# Editing an antibody against a SmpA/OmlA domain protein

The target is a lipoprotein SmpA/OmlA domain-containing protein from Ignavibacteria.

Target sequence (its residues carry no prefix): MKKKFLFITLTLAILTSSGCYTVNTLKDQLQNWMGRTETELIHSWGAPSRDYPDGKGGKILIYNEKDYDGSTRIIQMYINKESKIYYFQVRWE

Starting antibody Fv (heavy chain H: and light chain L:, each numbered sequentially): VH: QVQLVQSGAEVKKPGASVKVSCKASGYTFTDYFMHWVRQAPGQGLEWMGETFVGLGDTTYNEKFKGKATMTRDTSTSTAYMELSSLRSEDTAVYYCTISEIPKFYLDYWGQGTLVTVSS VL: DIVMTQTPLSLSVTPGQPASISCRSSQSLLYSDGENYLEWYLQKPGQSPKLLIYKASNRYSGVPDRFSGSGSGTDFTLKISRVEAEDVGVYYCFQILYEPFTFGQGTKLEIK

In silico complex, binder last:
């Protein structure tokens, strides 16, 4: 949604105006999700763009979001077979 | 370009160990799984296990647990596979290969390392 | 472990003629995303394996269009519409859905 995207981008822009906010700050925020459930994640973030098998009986949830500079932020959330988040990756395209 | 360069051929005696290296370049090393695949002379391919390079977490094919130890050094972009207590049936070509999630296929392979175990 | 069974194990083909290789898995390779995590690899003599087909039917970049993959669930086929001399080698199906990931036995393709 346009307003959801704008609010996320504006929040990041405000944080980066301090001169210290980086992609590492985003990764620190994602670290707080480790050990939480898939249900909690979907309740908070909504449905993922898609999922893939992780090869271990779990799955990888893919979240794609456009950043204000036109790049696509890709967040991969790894869910084990007990439905717990155990890893994440972030990259841009 | 993506490149996987393996260490050279080894000749070992039974009971020894060997450590095969796989130097990666041309991509973000920590975003990939590193897989090891063996091929005994005249035989098919066998998947031995994988390392999720970002975490260092390794999953072994049960057949190779205790035989193979897979590690990596992210500072040198190099993966390693050590084979212990070598026997003649460990004679094979050993390949490293990578997969990226979400692609989930093995599109780049090392050149292979022949390990020969003979008395 | 998922057993991958290829037929035939050996194939001798006249240049310009078609070839077909079958691969059967002991369990379904269809994931909830609607994709089959089945791949085909070619190992030419003296070379490392090379990816031909992924997700059962998608040609990898640079693979000639005479190669096609089909099938779903447990039964898969690789077809070569017109075999060329450079196609000789051993063809492997491979499942990458459940660990341990497993190859078929291989199908050796020769020119007669």

All structures and binding effects here are computed rather than measured, and may be mistaken.

## Mutant 1: H:L55I

H:L55, in CDR-H2, rests against target Y87. Carrying H:L55I, the binder is predicted to attach about as firmly as before. The isoleucine cannot be placed reliably, but its similar size and oiliness may let it stand in for leucine. The starting design remains the running best.

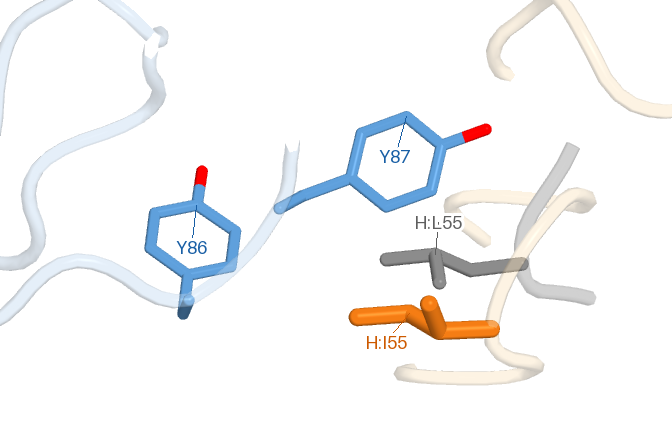
H:L55I beside target Y86 and Y87, with the old side chain gray, the new one orange and target residues blue. Throughout, dashed lines are the polar contacts of just the one model drawn; a bond that most other predictions lack is treated as absent in the text.

## Mutant 2: H:F104D

In CDR-H3, H:F104 lies against target P53 and D54. Introducing H:F104D lowers predicted affinity, and the edit is dropped. No dependable structure emerges, though the chemistry suggests two costs: a ring is lost beside P53, and a negative charge arrives near the acidic D54.

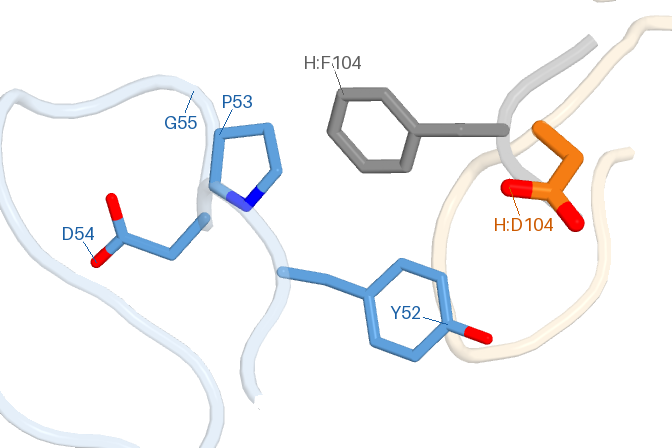
H:F104D with target Y52, P53, D54 and G55.

## Mutant 3: H:F104N/L:F101T

Two rings become small polar side chains: H:F104, on target P53 and D54, and CDR-L3's L:F101, on target G55. Predicted affinity goes down, so neither edit is kept. The new contacts are uncertain. Less nonpolar cover over this stretch is a plausible cause, but either edit could be responsible.

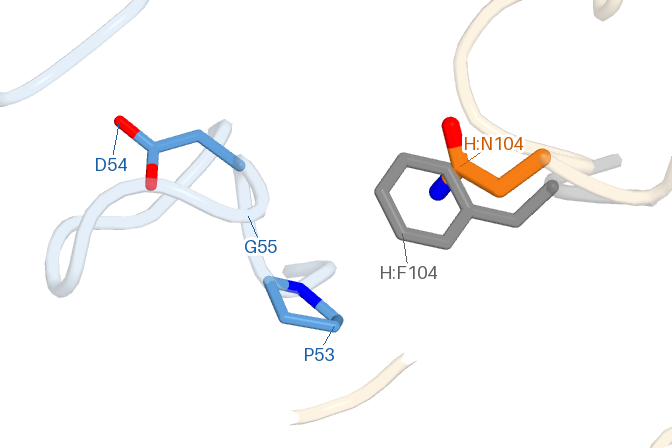
H:F104N laid onto the earlier design's pose, near target P53, D54 and G55.

## Mutant 4: H:D31G/H:L55I

H:D31, in CDR-H1, only grazes target Q89, while H:L55 leans on Y87. In this mutant, the binder's modelled hold is essentially unchanged, and the running best stays. Its geometry is unresolved, but since H:L55I alone is also neutral, the aspartate probably contributes little in the starting design.

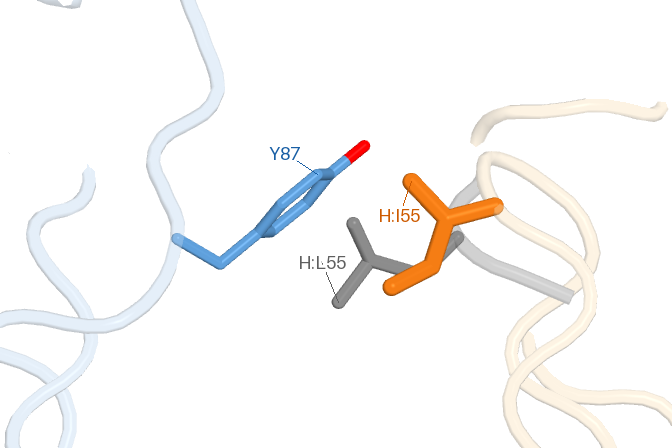
H:L55I laid onto the earlier design's pose, beside target Y87.

## Mutant 5: L:K55Y/L:E99D

L:K55, in CDR-L2, sits near target R50, another positive charge. L:E99, in CDR-L3, lies against target G55, shares a backbone hydrogen bond with it and forms a salt bridge with K56. The prediction for this pair: a loss in affinity. Both edits are discarded.

The model offers no trustworthy new contacts. Aspartate is one carbon shorter than glutamate and may reach K56 poorly, although the bulky tyrosine could also be at fault.

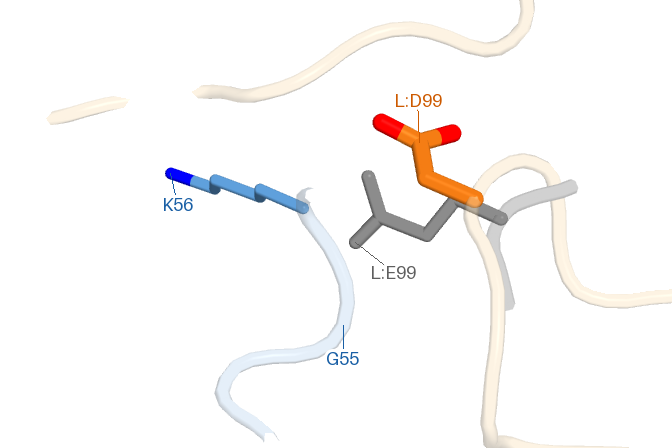
L:E99D with target G55 and K56.

## Mutant 6: H:L55M

The leucine against target Y87 now becomes methionine. With H:L55M, the binder is expected to attach more firmly, making this the running best.

Methionine touches the same tyrosine, while elsewhere H:E50 loses its salt bridge to target K56, so the contacts alone do not explain the gain. Perhaps a flexible, unbranched chain containing sulfur fits the aromatic ring better than leucine or isoleucine does.

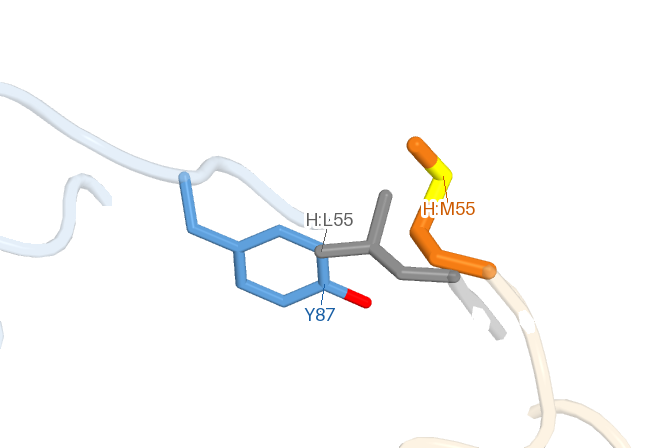
H:L55M beside target Y87, with the old binder laid onto the new pose.

## Mutant 7: H:M55Q/L:E99D

These edits replace the methionine on target Y87 and shorten the glutamate that holds G55 and K56. Introducing them sharply reduces predicted affinity, and neither is retained.

The binding geometry is unclear. Glutamine is about as long as methionine, but its polar tip may suit Y87 less well. L:E99D has now appeared in two losses, which makes it suspect without isolating its effect.

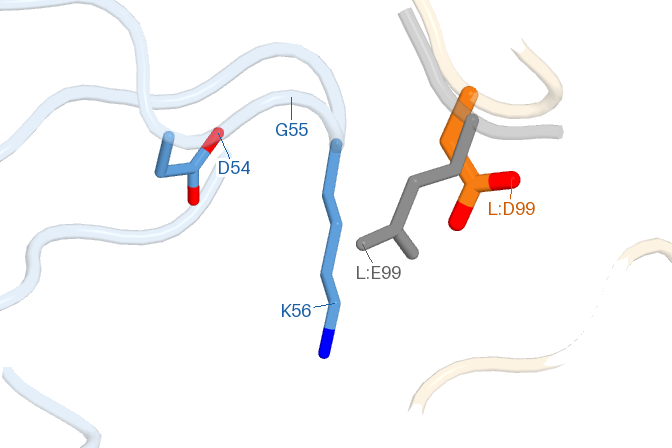
L:E99D with target D54, G55 and K56.

## Mutant 8: H:P102G/L:Y98R

H:P102, in CDR-H3, presses on target Y52, and L:Y98, in CDR-L3, brushes G55 and G57. Predicted affinity falls steeply, leaving the running best in place.

Without a reliable structure, the reasons are guesses. Glycine removes proline's ring and loosens the loop, while arginine adds positive charge near the target loop bearing K56.

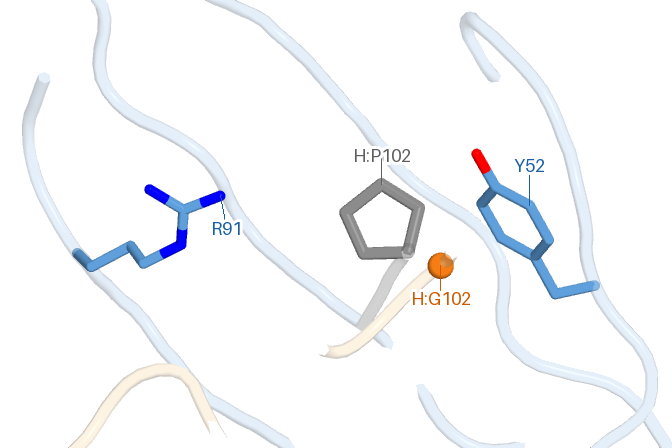
H:P102G with target Y52 and R91.

## Mutant 9: H:F52D/L:Y37V

H:F52, in CDR-H2, nestles against target Y78 and Y87, and L:Y37, in CDR-L1, covers P53. In this mutant, the computed hold is weaker, so both edits are set aside.

Neither new side chain can be located with confidence. Burying a charged aspartate against two tyrosines is likely costly, and valine may be too short to reach P53.

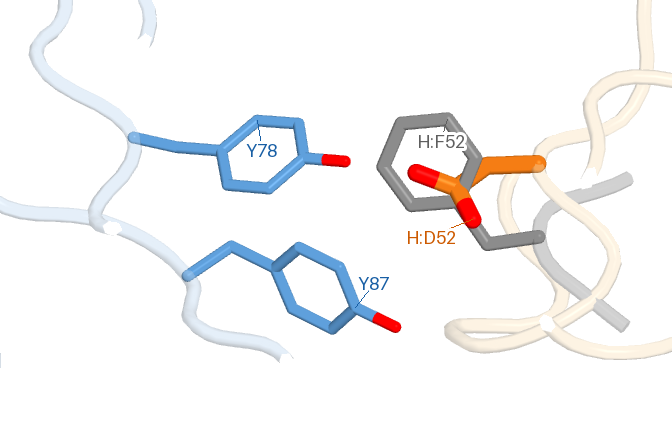
H:F52D with target Y78 and Y87.

## Mutant 10: H:T59S/L:Y98Q

H:T59, in CDR-H2, hydrogen-bonds to target K56, while L:Y98 skims G55 and G57. Modelled against the target, this mutant gains affinity. Both edits join H:L55M in the running best.

Serine preserves the hydroxyl and the bond to K56, and glutamine only just reaches G55. Elsewhere, H:F33 meets target Y78 and L:Y37 meets Y52, although H:E100 nears the like-charged E93. A small shift in overall fit may explain the gain, which cannot be assigned to either edit.

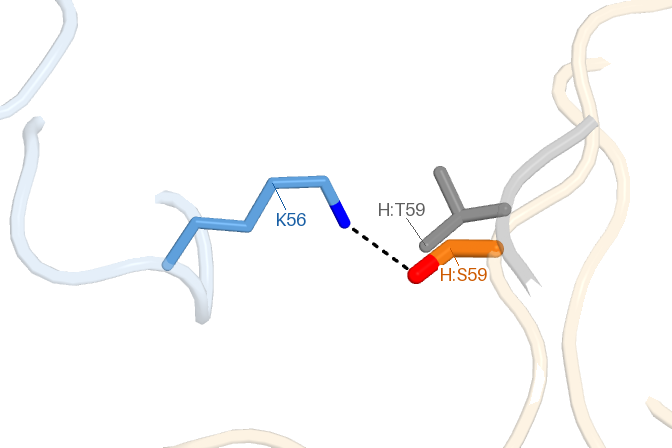
H:T59S beside target K56.

## Mutant 11: H:G54N/H:M55L

Both of these CDR-H2 residues face target Y87, H:G54 making slight contact and H:M55 resting on it. Carrying the pair, the binder is predicted to attach with roughly equal firmness, and the running best is unchanged.

Asparagine adds a hydrogen bond to Y87, and leucine maintains the packing. Meanwhile L:Y37 leaves target Y52, and H:E100 moves away from E93. The new bond may offset giving up methionine.

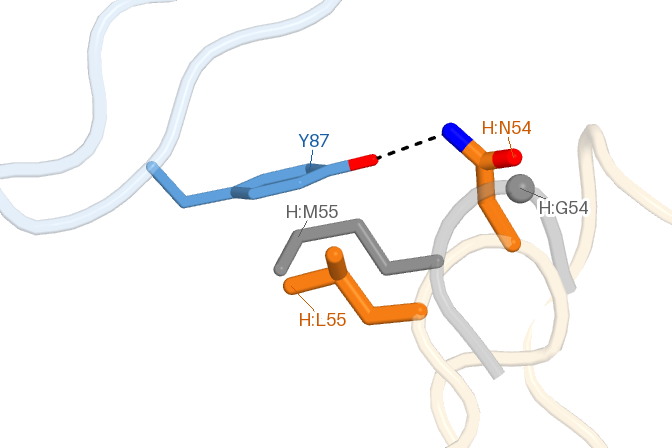
H:G54N/H:M55L beside target Y87.

## Mutant 12: L:Y37R

In the running best, L:Y37 touches both target Y52 and P53. Introducing arginine here greatly decreases predicted affinity, so the tyrosine stays.

No convincing bound arrangement is found, but this single edit shows that the position is sensitive. Arginine probably replaces the ring's packing poorly, and its charge may be repelled by target R50.

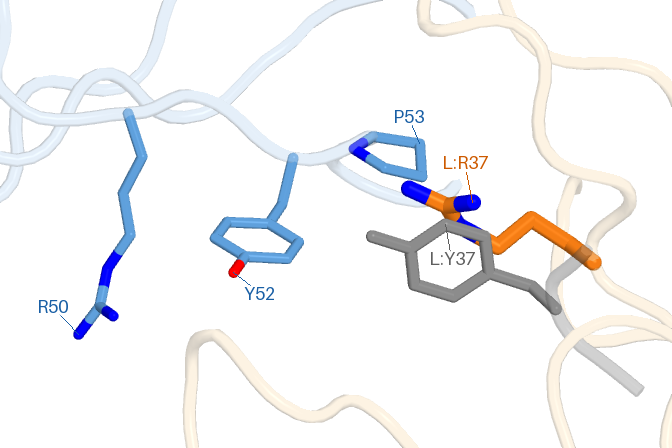
L:Y37R with target R50, Y52 and P53.

## Mutant 13: L:Y31F

L:Y31, in CDR-L1, lies across target D51, Y52 and P53, hydrogen-bonding to D51 and the backbone of Y52. Phenylalanine removes only its hydroxyl. Predicted affinity drops, and the edit is not kept.

The ring still touches all three residues and also reaches K59, but both hydrogen bonds vanish. Elsewhere, H:F52 picks up target Q89 and H:F104 picks up P53, while H:F33 loses Y78. The extra packing apparently cannot repay the lost bonds.

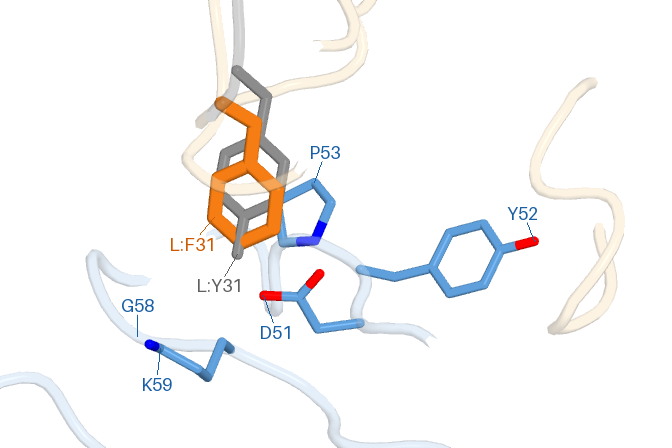
L:Y31F with target D51, Y52, P53, G58 and K59.

## Mutant 14: L:K55W/L:L97G

L:K55 neighbours the like-charged target R50, and L:L97, in CDR-L3, sits against P53. In this mutant, the predicted hold is much weaker, and both edits are dropped.

Its contacts remain unknown. Glycine may leave a hollow beside P53, or tryptophan may crowd the interface, outweighing any relief from charge repulsion.

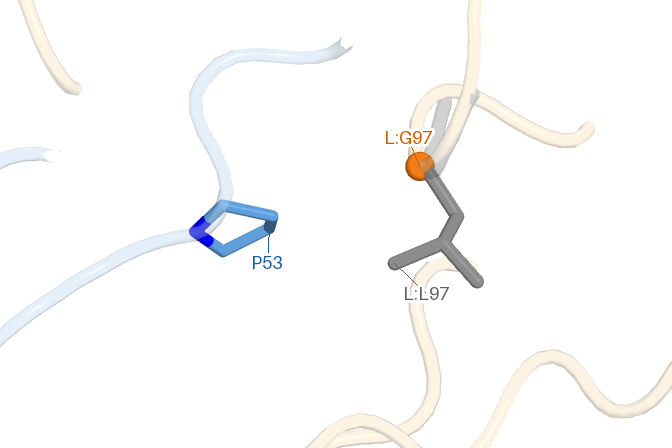
L:L97G laid onto the earlier design's pose, beside target P53.

## Mutant 15: H:P102L/L:Y37S

H:P102 and L:Y37 both contact target Y52, and L:Y37 also covers P53. The computed result for this pair: a large loss in affinity. The running best stands.

The model cannot settle how this mutant sits. Leucine could reshape CDR-H3, and serine offers little of tyrosine's surface, so both chains may lose their fit around the same patch.

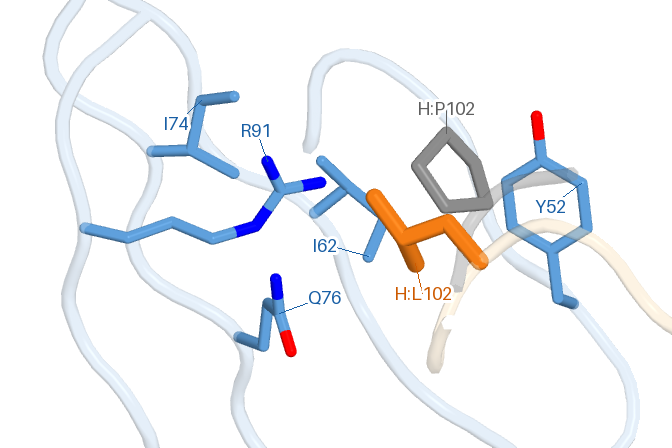
H:P102L with target Y52, I62, I74, Q76 and R91.

## Mutant 16: H:V53P/L:F101Y

H:V53, in CDR-H2, has no consistent target contact, while L:F101 rests on target G55. With these edits, the binder is expected to attach far more firmly, and both enter the running best.

H:P53 touches target Q89, and its backbone hydrogen-bonds to Y87. That tyrosine also gains a backbone hydrogen bond from H:G56 and packing from H:D57. L:Y101 stays on G55. Gone are H:T30's backbone bond to Q89, H:F33's contact with Y78 and H:E100's unfavorable approach to E93.

Proline may stiffen CDR-H2 into a shape that suits Y87, but neither edit is tested alone, so the light-chain tyrosine could contribute too.

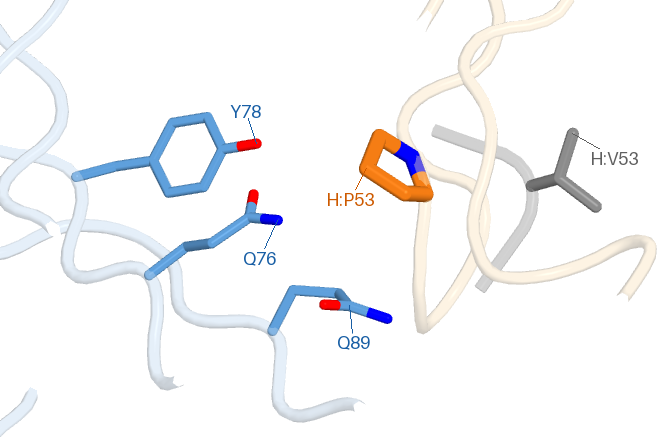
H:V53P near target Q76, Y78 and Q89, with the old binder laid onto the new pose.

## Mutant 17: H:P53N/L:Y37L

H:P53 engages target Y87 and Q89, while L:Y37 now sits on target P53. Introducing asparagine and leucine cuts predicted affinity severely, so neither is adopted.

There is no secure structure to inspect. Asparagine may relax the CDR-H2 shape, and leucine, though nonpolar, may not reproduce the flat face of tyrosine.

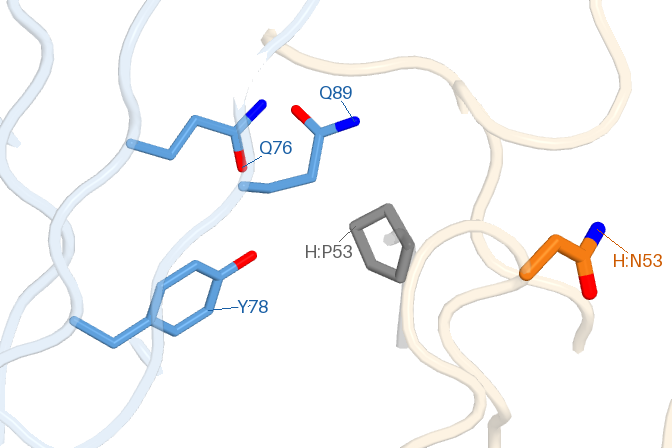
H:P53N laid onto the earlier design's pose, near target Q76, Y78 and Q89.

## The overall best

Mutant 16 is the best design, carrying H:V53P/H:L55M/H:T59S/L:Y98Q/L:F101Y. It is predicted to bind far better than the start, with moderate confidence in its modelled interface.

Final sequence: VH: QVQLVQSGAEVKKPGASVKVSCKASGYTFTDYFMHWVRQAPGQGLEWMGETFPGMGDTSYNEKFKGKATMTRDTSTSTAYMELSSLRSEDTAVYYCTISEIPKFYLDYWGQGTLVTVSS VL: DIVMTQTPLSLSVTPGQPASISCRSSQSLLYSDGENYLEWYLQKPGQSPKLLIYKASNRYSGVPDRFSGSGSGTDFTLKISRVEAEDVGVYYCFQILQEPYTFGQGTKLEIK

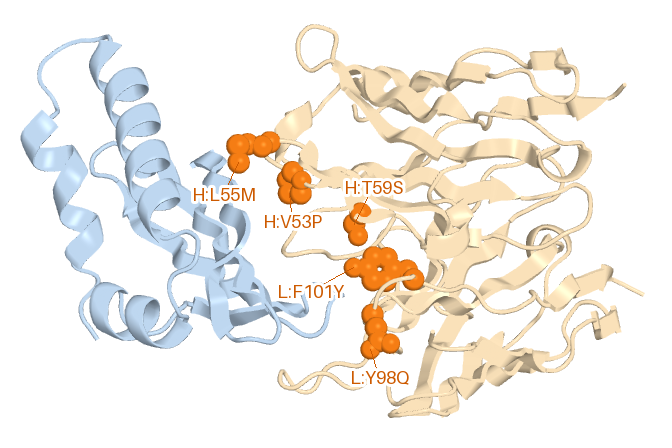
The final complex, with the target pale blue, the binder pale orange and side chains that differ from the start as orange spheres.

## What this target wants from a binder

The predictions favor rings and nonpolar side chains around target Y52 and P53, supplied by L:Y31, L:Y37, L:L97, H:P102 and H:I101, which also reaches I60 and I62. Single edits give the clearest advice: keep the hydroxyl of L:Y31, and avoid arginine at L:37 and aspartate at H:104, even though H:F104 is not among the final design's main contacts.

At target Y78, Y87 and Q89, they favor a CDR-H2 that combines packing with backbone hydrogen bonds. Methionine at H:55 helps on its own. Support for aromatic H:F52 and rigid H:P53 comes from paired edits.

At the target's G55 and K56 loop, the favored design offers a glutamate at L:99, a small hydroxyl side chain at H:59 and an aromatic ring at L:101. Salt bridges from L:D33 to target R50 and from H:E100 to R91 appear in both the starting and final models, though no edit tests them.

Above all, the predictions argue against trading the rings that touch the target for small, polar or charged side chains. The gains come from conservative swaps at existing contacts and bolder changes at positions that scarcely touched the target before.